# Reshaping a Minibinder Against a DUF7689 Domain-Containing Protein

## The target and its site

The target is a DUF7689 domain-containing protein from the bacterium Frateuria aurantia; the sequence shown may be one domain of it.

Target sequence: MPGGNLMGDWFDLAKEKGFPRLTKSSSRITSTETSRYNCLAWAANVENRWWWPYGDAWWPENVPRTLDIDSLKAAYRTVGFVDCNDGLLEADIEKIALYALNSEFTHAARQLPSGKWASKMGHSHDIEHDCVTTVEGGIYGECVAYMCRRRAID

The site combines nonpolar, aromatic and charged surfaces. Target helices supply Trp10, Leu13, Ala14, Lys17 and Leu40; strands supply Leu101, Glu104, Phe105 and Thr106; loops add Phe19, Trp50, Trp52, Tyr54, Asp56, His123, Ile139 and Tyr140.

The binder is a helical minibinder of 68 residues.

Starting design: MREELARAIRGGRQKAIFELMREVIEDPEEFSEEELDKLEEAAELLYLFLNFPQRLYERFKREVERRR

Computed backbone of the complex, before any changes:
């Protein structure tokens, strides 16, 4: 993990700039900074490309290229996610939380086996956070939906 | 500052902010220094923490810096 000063400096900046509920006690950095993948790709367990409806990023063919939450859900349906009602931990189920601000989607967080959540913070770090609400209240807006799929069996 | 620009920035409206950045790239002289400063601030947050196209952001930043 990065050193304490780097973690503290990053958390202070992030809290000030757009994540008012983010704290060192409710979250931790779990990766170096990277631009190899973004939050949407990472929530689908993809670490080698960006998913976004426009720009240089990839988006599934035949899914509308809009920032509507329904478009985001349609994109995740192409990889086996279906709507679900909550973020409660369930055996053999992986869940994602979808976020929006002013009717535009912003982010997706991935549920961990512990019941905590992980987020790829844009061009920055992966973080682990206690609750879906930890990254709410600012530039990601609020969690507005959950989707889930059965974990792959090995 | 234009009302529509100010509203887009205050609300974090990604689509509107992206279109304003394209307008700056095409015609930076149509924007006041205050508008460029506020748009730059909003664009940086989108770039750092959301899924923002790097090449668009870099072109936008170059045009803003040329005004300084």
């Amino acid at each position: 993990m990065p050193g304490g000063n780097l973690m503290g400096d990053w958390f202070d900046l992030a809290k000030e700039k757009g994540f008012p509920r983010l704290t060192k006690s409710s979250s931790r950095i779990t990766s170096t900074e990277t631009s190899r993948y973004n939050c949407l790709a990472w929530a689908a367990n993809v670490e080698n490309r960006w998913w976004w409806p426009y720009g240089d990023a990839w988006w599934p063919e035949n899914v509308p290229r809009t920032l509507d939450i329904d478009s985001l859900k349609a994109a995740y349906r192409t990889v086996g996610f279906v709507d679900c009602n909550d973020g409660l931990l369930e055996a053999d189920i992986e869940k994602i939380a979808l976020y929006a601000l002013n009717s535009e989607f912003t982010h997706a967080a991935r549920q961990l086996p512990s019941g905590k959540w992980a987020s790829k913070m844009g061009h920055s770090h992966d973080i682990e956070h206690d609750c879906v609400t930890t990254v709410e209240g600012g530039i990601y807006g609020e969690c507005v939906a959950y989707m889930c799929r059965r974990r792959a069996i090995d | 500052m234009r009302e529509e620009l100010a509203r887009a920035i205050r609300g974090g409206r990604q689509k509107a902010i992206f279109e304003l950045m394209r307008e700056v790239i095409e015609d930076p002289e149509e924007f006041s220094e205050e508008e460029l400063d506020k748009l730059e601030e909003a664009a940086e947050l989108l770039y750092l923490f959301l899924n923002f196209p790097q090449r668009l952001y870099e072109r936008f930043k170059r045009e803003v810096e040329r005004r300084r």

Three regions of it met the target. Near the start of helix 2, Gln14 lay against target Leu67 and hydrogen-bonded around Glu104 and Phe105, while Phe18 met target Tyr54. Helix 3 brought Leu45, Tyr47, Leu48 and Phe49. The following loop placed Leu50 and Asn51 on the target, and Arg55, in helix 4, formed a salt bridge with target Asp56.

Nobody has measured binding here: the structures and the outcomes below are all computed predictions. Each variant was compared with the current lead, the best design so far.

## Y47S + L50Y + N51K

This variant changed three neighbors at the end of helix 3 and in the loop after it. Binder Tyr47 packed on target His123; Leu50 sat among Thr106, Ile139 and Tyr140; Asn51 hydrogen-bonded to Asn38 and lay against Trp50 and Trp52.

Carrying Y47S + L50Y + N51K, the binder was predicted to be severely impaired in binding in relation to the current lead, which stayed unchanged. The new side chains could not be placed reliably. Serine lacks tyrosine's aromatic ring, and lysine puts a charge where a neutral amide had been, but the three effects cannot be separated.

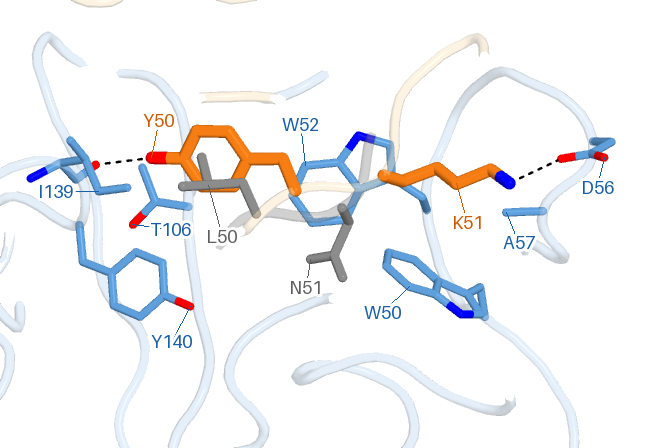
Close-up of L50Y and N51K, with the old side chains in gray, the new ones in orange and target residues, including Trp50, Trp52, Ile139 and Tyr140, in blue. Dashes in these pictures mark polar contacts in a single prediction; the text goes by what most predictions agree on, which may be fewer bonds.

## Q14V + F49Y + N51F

Binder Gln14 packed on target Leu67, and its side chain hydrogen-bonded to the backbone of Phe105. Phe49, in helix 3, was surrounded by target Trp10, Ala14, Phe19 and Ile139. Asn51 kept the contacts described above.

Relative to the current lead, Q14V + F49Y + N51F seemed, by prediction, to disfavor complex formation with the target, so the lead was kept. No contacts of the new residues were modelled with confidence. Valine and phenylalanine cannot make the side-chain hydrogen bonds of Gln14 and Asn51, a likely cost, though the share of each mutation is unknown.

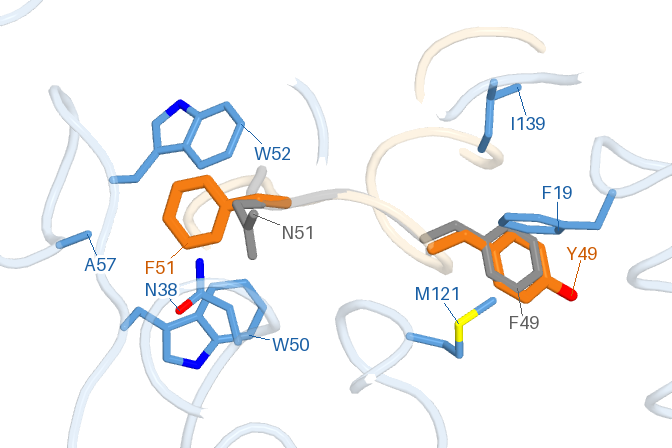
Close-up of F49Y and N51F beside target Phe19, Asn38, Trp50, Trp52 and Ile139.

## F49L

Here Phe49 changed alone. Its ring packed on target Trp10, Ala14, Phe19 and Ile139, and its backbone hydrogen-bonded to Tyr140. Leucine is also nonpolar, but smaller and not aromatic.

In the presence of F49L, predicted binding to the target appeared diminished, and Phe49 was retained. The model gave no dependable placement for Leu49. With a single mutation the result belongs to this position, and the probable reason is that leucine fills the mostly nonpolar, partly aromatic surroundings less well.

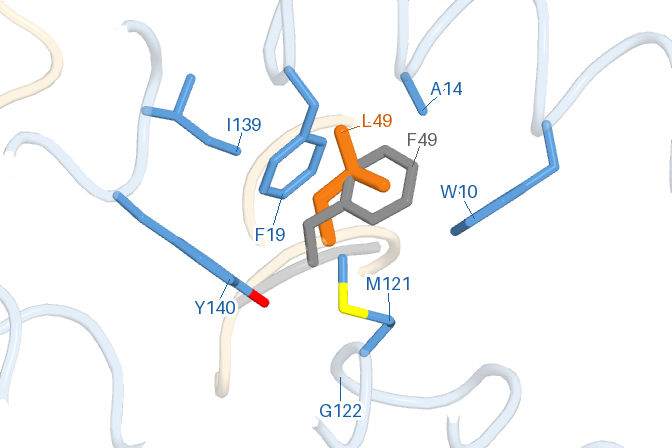
Close-up of F49L with target Trp10, Ala14, Phe19, Ile139 and Tyr140.

## P53F

Binder Pro53, in the loop before helix 4, made only slight contact with target Gly55. The mutation offered a large aromatic ring to a region containing several target aromatics.

Carrying P53F, the binder was predicted to be impaired in binding in relation to the current lead, so proline stayed. The position of Phe53 was uncertain. Proline's few contacts do not explain the loss; the greater bulk of phenylalanine may have been hard to accommodate.

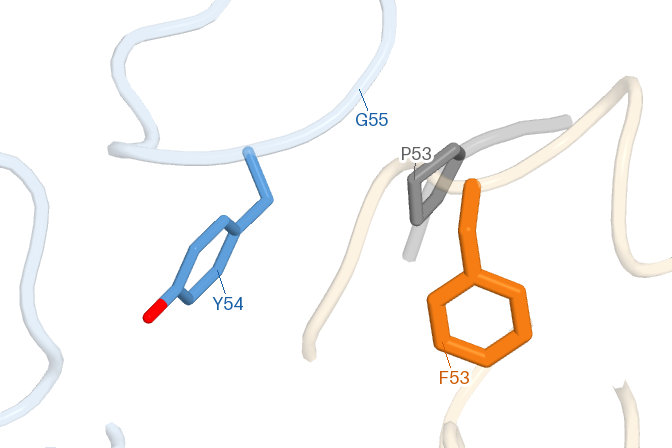
Close-up of P53F near target Tyr54 and Gly55.

## L50A

Binder Leu50 packed on target Thr106, Ile139 and Tyr140. Alanine keeps the nonpolar character but removes most of the side chain.

Relative to the current lead, L50A seemed to disfavor complex formation with the target in the predictions, and Leu50 was kept. No contact could be assigned securely to Ala50. The likely reason is lost nonpolar surface against Ile139 and Tyr140.

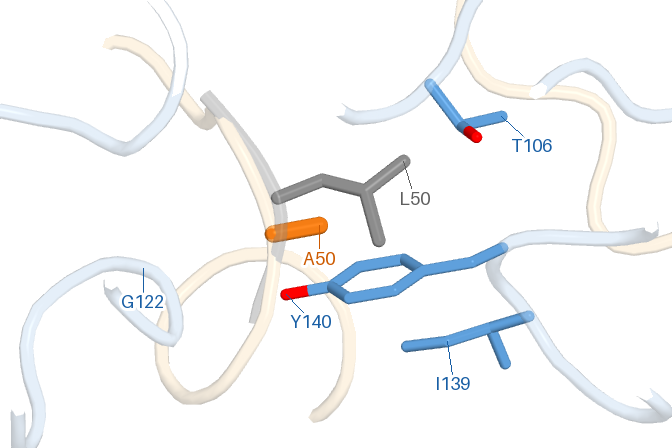
Close-up of L50A with target Thr106, Ile139 and Tyr140.

## R55D

Binder Arg55, in helix 4, formed a salt bridge with target Asp56. This mutation reversed its charge, setting one acid near another.

In the presence of R55D, predicted binding to the target appeared enhanced, and Asp55 was carried forward in a new current lead. Asp55 did sit close to the like-charged Asp56, which should be unfavorable by itself. Elsewhere, binder Asn51 gained packing on target Leu40, a backbone hydrogen bond to Trp50 and a side-chain hydrogen bond to the backbone of Thr106, while losing its packing on Trp50. These shifts may have compensated, but the contacts at position 55 do not explain the gain.

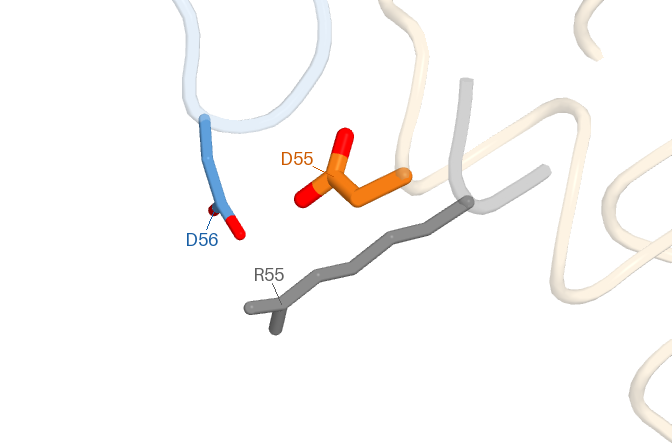
Close-up of R55D facing target Asp56.

## L48R + P53L

In the current lead, the backbone of binder Leu48 hydrogen-bonded with that of target His123, and Pro53 now packed on target Trp52. The variant put a long, charged residue in helix 3 and a larger nonpolar one in the loop.

Carrying L48R + P53L, the binder was predicted to be far worse at binding in relation to the current lead, which was not replaced. Neither new side chain had a trustworthy position. The added bulk at position 53 is a possible cause, as it was for P53F, but L48R was not tested separately.

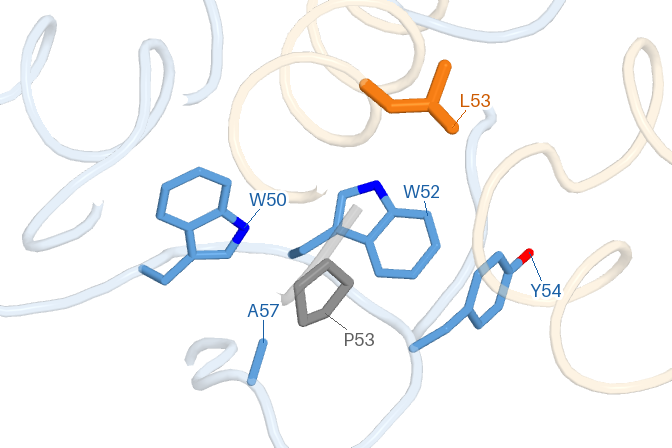
Close-up of P53L, laid onto the earlier design's pose, near target Trp50, Trp52 and Tyr54.

## L45E + L48Y + F52H

Binder Leu45 packed on target Lys17, Leu48 made its backbone bond with His123, and Phe52 packed on Trp52 while its backbone also bonded to His123. Glutamate at position 45 would place a negative charge near a positive one, which looks attractive on paper.

Relative to the current lead, L45E + L48Y + F52H seemed to disfavor complex formation with the target strongly, again as a prediction, and none of the three was adopted. The model did not settle how they met the target. Exchanging two nonpolar residues for polar ones may have cost nonpolar contact; which mutation mattered most is unknown.

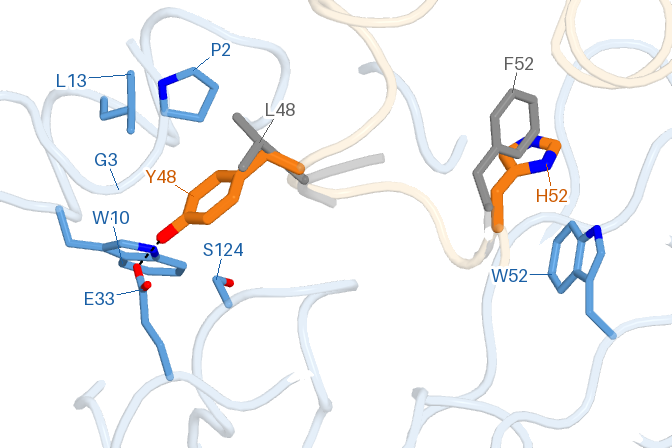
Close-up of L48Y and F52H with target Trp10, Leu13, Trp52 and Ser124.

## L50Q + D55G

Binder Leu50 still lay on target Thr106, Ile139 and Tyr140, and Asp55 remained close to Asp56. Glutamine is polar and about as long as leucine; glycine removes the acidic side chain altogether.

In the presence of L50Q + D55G, predicted binding to the target appeared greatly diminished, so both original residues remained. New contacts were too uncertain to describe. A polar amide probably suits the neighborhood of Ile139 less well than leucine, but D55G may have contributed.

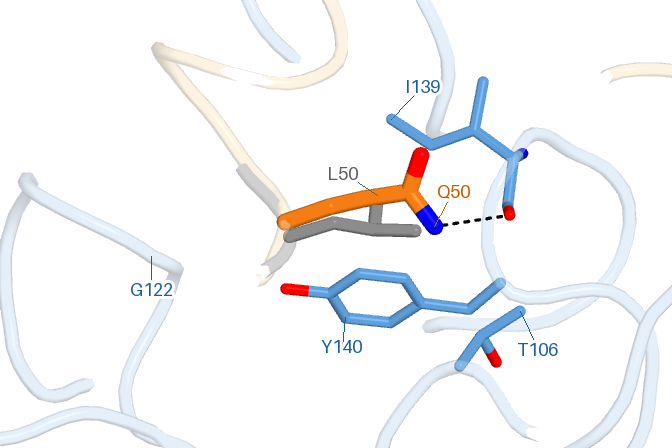
Close-up of L50Q with target Thr106, Ile139 and Tyr140.

## Q14V + P53I

Binder Gln14 packed on target Leu67, with its side chain bonded to the backbone of Phe105 and its own backbone bonded to Glu104. Pro53 packed on Trp52. Both replacements are branched and nonpolar.

Carrying Q14V + P53I, the binder was predicted to be much impaired in binding in relation to the current lead, and neither mutation was kept. The replacements had no well-defined contacts. Valine cannot replace glutamine's side-chain hydrogen bond, one plausible cost, but P53I was present too.

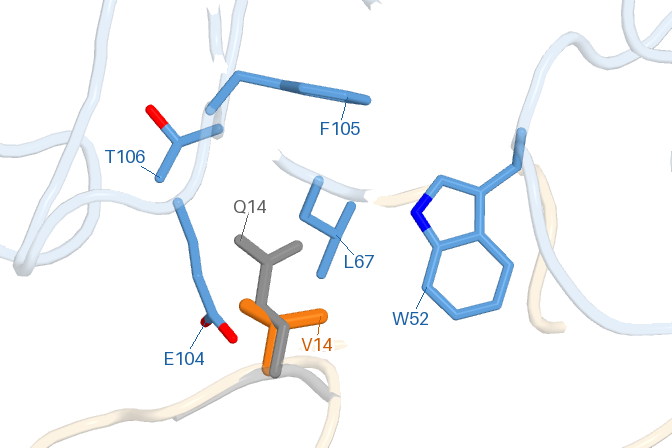
Close-up of Q14V, laid onto the earlier design's pose, with target Trp52, Leu67, Glu104 and Phe105.

## R13K + F49L + Q54Y

Binder Arg13 grazed target Asn102 and Glu104, and Gln54 lightly touched Ser35 and His123. Phe49 was again the residue with extensive contacts, around Trp10, Ala14, Phe19 and Ile139.

Relative to the current lead, R13K + F49L + Q54Y seemed to disfavor complex formation with the target by a large predicted margin, and the lead stood. No reliable contacts emerged for the substitutes. F49L had been unfavorable alone, so lost aromatic packing probably contributed; the other two mutations remain unresolved.

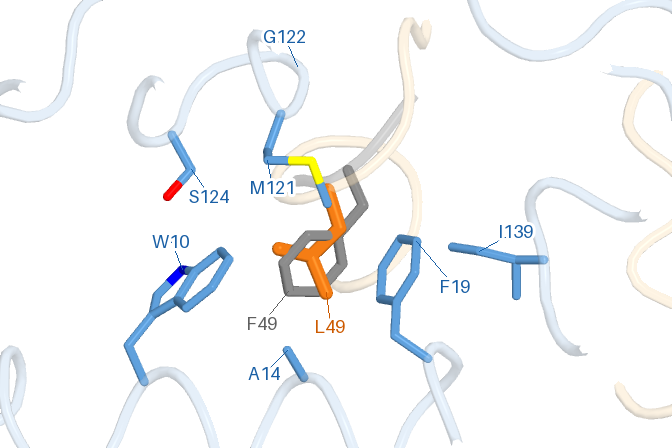
Close-up of F49L with target Trp10, Ala14, Phe19 and Ile139.

## Q14A + K15V + F49Y

Binder Gln14 and Phe49 kept their established contacts. Lys15, beside Gln14, packed on target Tyr54, and its backbone hydrogen-bonded to Glu104.

In the presence of Q14A + K15V + F49Y, predicted binding to the target appeared sharply diminished, and all three residues reverted. The altered contacts could not be modelled securely. Alanine loses glutamine's hydrogen-bonding group, and tyrosine brings a polar hydroxyl into mostly nonpolar surroundings; either could have contributed.

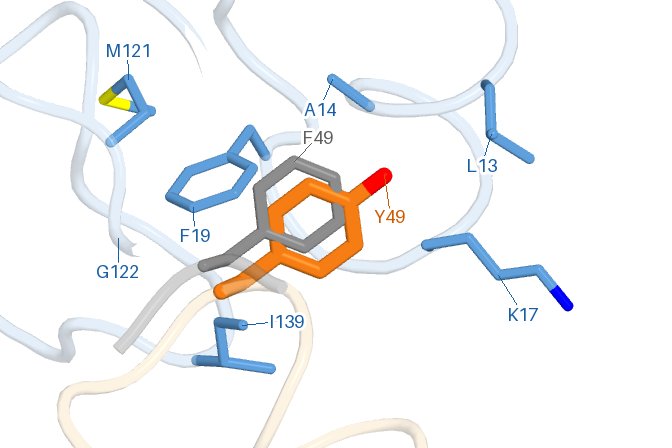
Close-up of F49Y with target Leu13, Ala14, Phe19 and Ile139.

## G12H + R13S + F52L

Binder Gly12 and Arg13, in the loop before helix 2, had only marginal contacts near target Glu104. Phe52 packed on Trp52, and its backbone bonded to His123.

Carrying G12H + R13S + F52L, the binder was predicted to be improved in binding in relation to the current lead, and all three mutations were carried forward. His12 packed on target Leu101 and Ile139, and Ser13 hydrogen-bonded to Glu104. Leu52 kept the backbone bond but lost the packing on Trp52. The new contacts at positions 12 and 13 may account for the gain, although the mutations were not separated.

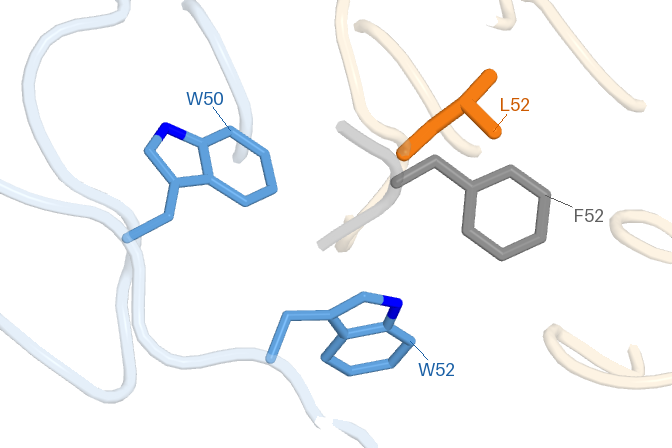
Close-up of F52L near target Trp50 and Trp52.

## L48R + Q54R

In the new lead, the backbone of binder Leu48 hydrogen-bonded to target Ser124, while Gln54 only brushed Ser35 and His123. The variant placed arginine at both positions.

Relative to the current lead, L48R + Q54R seemed to favor complex formation with the target, according to the predictions, and the pair entered the lead. Arg48 packed on target Leu13 and formed a backbone bond with His123; Arg54 packed on Ser35. Binder Phe18 also gained packing on Trp52. Arginine's long side chain may have helped extend the contact surface, but the pair was tested only together.

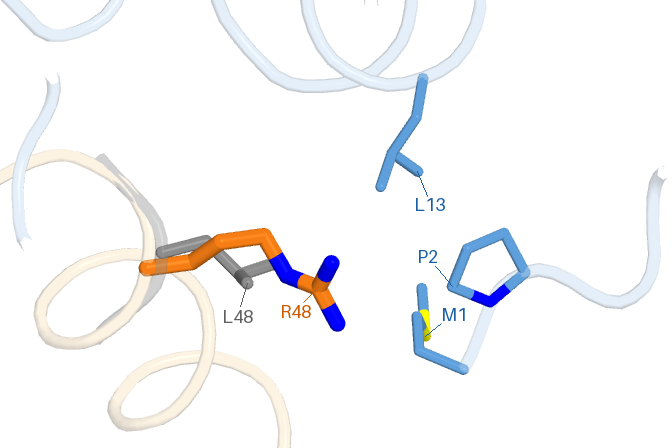
Close-up of L48R with target Met1, Pro2 and Leu13.

## L50R + R54K

Binder Leu50 retained its place against target Thr106, Ile139 and Tyr140, and Arg54 packed on Ser35. One mutation introduced a positive charge; the other preserved one.

In the presence of L50R + R54K, predicted binding to the target appeared greatly diminished, and the lead was unchanged. Arg50 kept all three packing contacts and added a hydrogen bond to the backbone of Ile139, whereas Lys54 touched Ser35 only lightly. Binder Gln14 lost its hydrogen bonds to Glu104 and Phe105. A charge beside nonpolar Ile139 may be costly, despite the added bond.

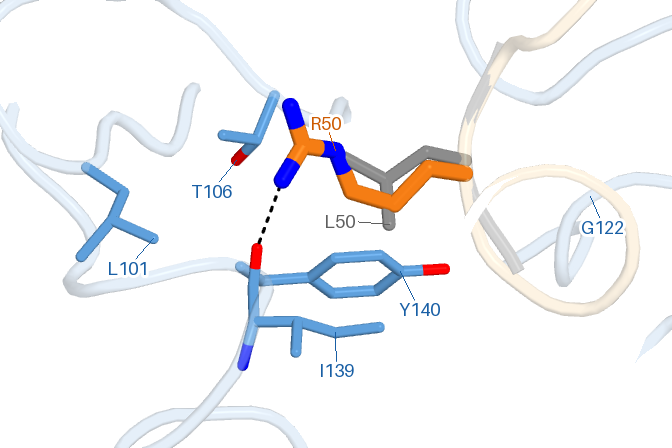
Close-up of L50R with target Leu101, Thr106, Ile139 and Tyr140.

## Q14Y + D55Y

Binder Gln14 packed on target Leu67 and bonded to Glu104 and Phe105; Asp55 lay near Asp56. Tyrosine at both positions added size and aromaticity.

Carrying Q14Y + D55Y, the binder was predicted to be far weaker in binding in relation to the current lead, so neither mutation was accepted. Tyr14 packed on target Trp52, Tyr54 and Leu67 and hydrogen-bonded to Trp52, but the side-chain bond to Phe105 was gone. Tyr55 found no steady partner. Binder Phe18 lost its packing on Trp52 and Gly55, perhaps because the larger Tyr14 competed for that space.

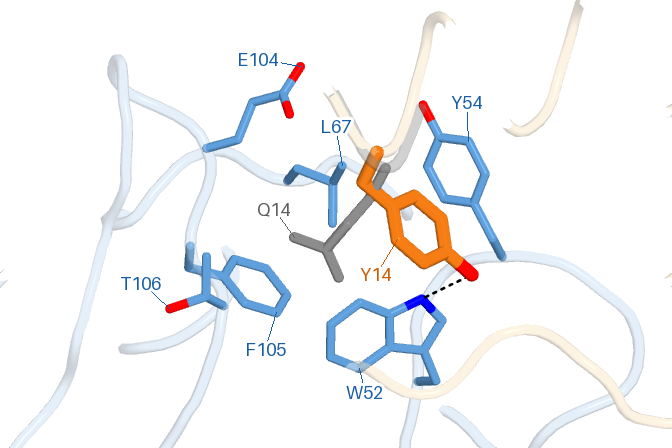
Close-up of Q14Y with target Trp52, Tyr54, Leu67, Glu104 and Phe105.

## K15P

Binder Lys15 packed on target Tyr54, and its backbone hydrogen-bonded to Glu104. Here it alone became proline.

Relative to the current lead, K15P seemed to disfavor complex formation with the target strongly in the predictions, and Lys15 was retained. Pro15 packed on target Leu67 and Glu104, but its backbone bond to Glu104 disappeared, as did bonds from binder Gly11 to Asn102 and Ser13 to Glu104. Proline's limited capacity for backbone hydrogen bonding is a likely contributor.

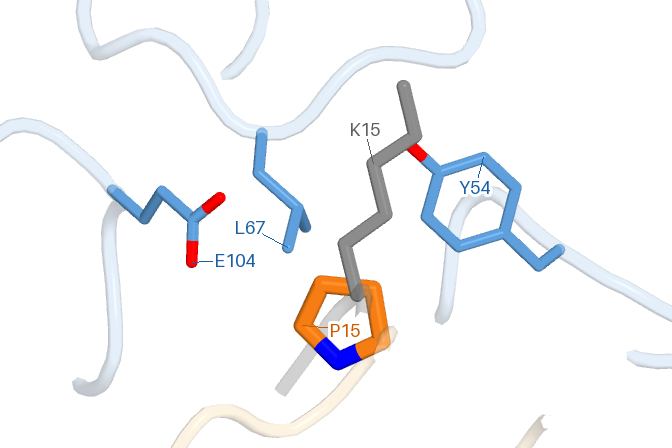
Close-up of K15P with target Tyr54, Leu67 and Glu104.

## The final design

The best design overall was the lead carrying G12H + R13S + L48R + F52L + Q54R + R55D. It was predicted to bind far better than the starting design, with a confidently modelled interface.

Final design: MREELARAIRGHSQKAIFELMREVIEDPEEFSEEELDKLEEAAELLYRFLNLPRDLYERFKREVERRR

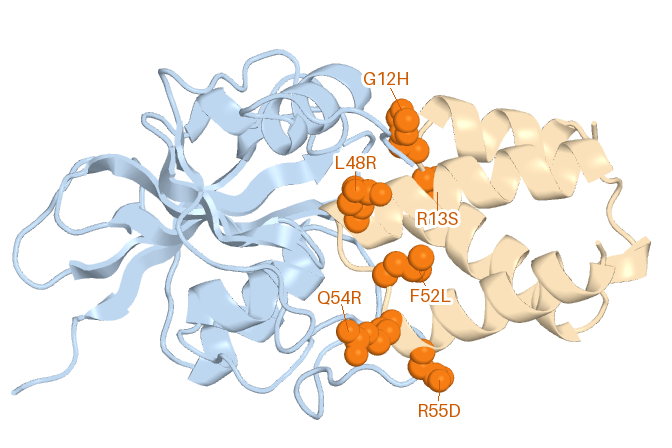
The whole final complex, with the target in pale blue, the binder in pale orange and the side chains that differ from the start as orange spheres.

## What this target wants from a binder

The predictions favor a nonpolar center. Phenylalanine at position 49 suits the pocket formed by target Trp10, Ala14, Phe19 and Ile139: leucine was unfavorable alone, and tyrosine appeared only in losing combinations. Leucine at position 50 suits Thr106, Ile139 and Tyr140. Alanine was worse alone, and tyrosine, glutamine and arginine fell in combinations, so both lost size and added polarity deserve caution.

Around this center, hydrogen bonding matters. Glutamine at position 14 serves Glu104 and Phe105 while touching Leu67; valine, alanine and tyrosine all accompanied losses, though never alone. Asn51 links several target residues, and its replacements also fell only in combinations. Lys15 is best not replaced by proline, and Pro53 is best kept: phenylalanine was unfavorable alone, and leucine and isoleucine fell in company.

The rim allows more change. Histidine at position 12, serine at 13 and leucine at 52 were favored as a set, as were arginines at 48 and 54. L48R had failed beside P53L, so its value may depend on context. Aspartate at position 55 was favored alone despite facing Asp56, a reminder that matching charges in one spot does not settle how a whole interface is predicted to fare.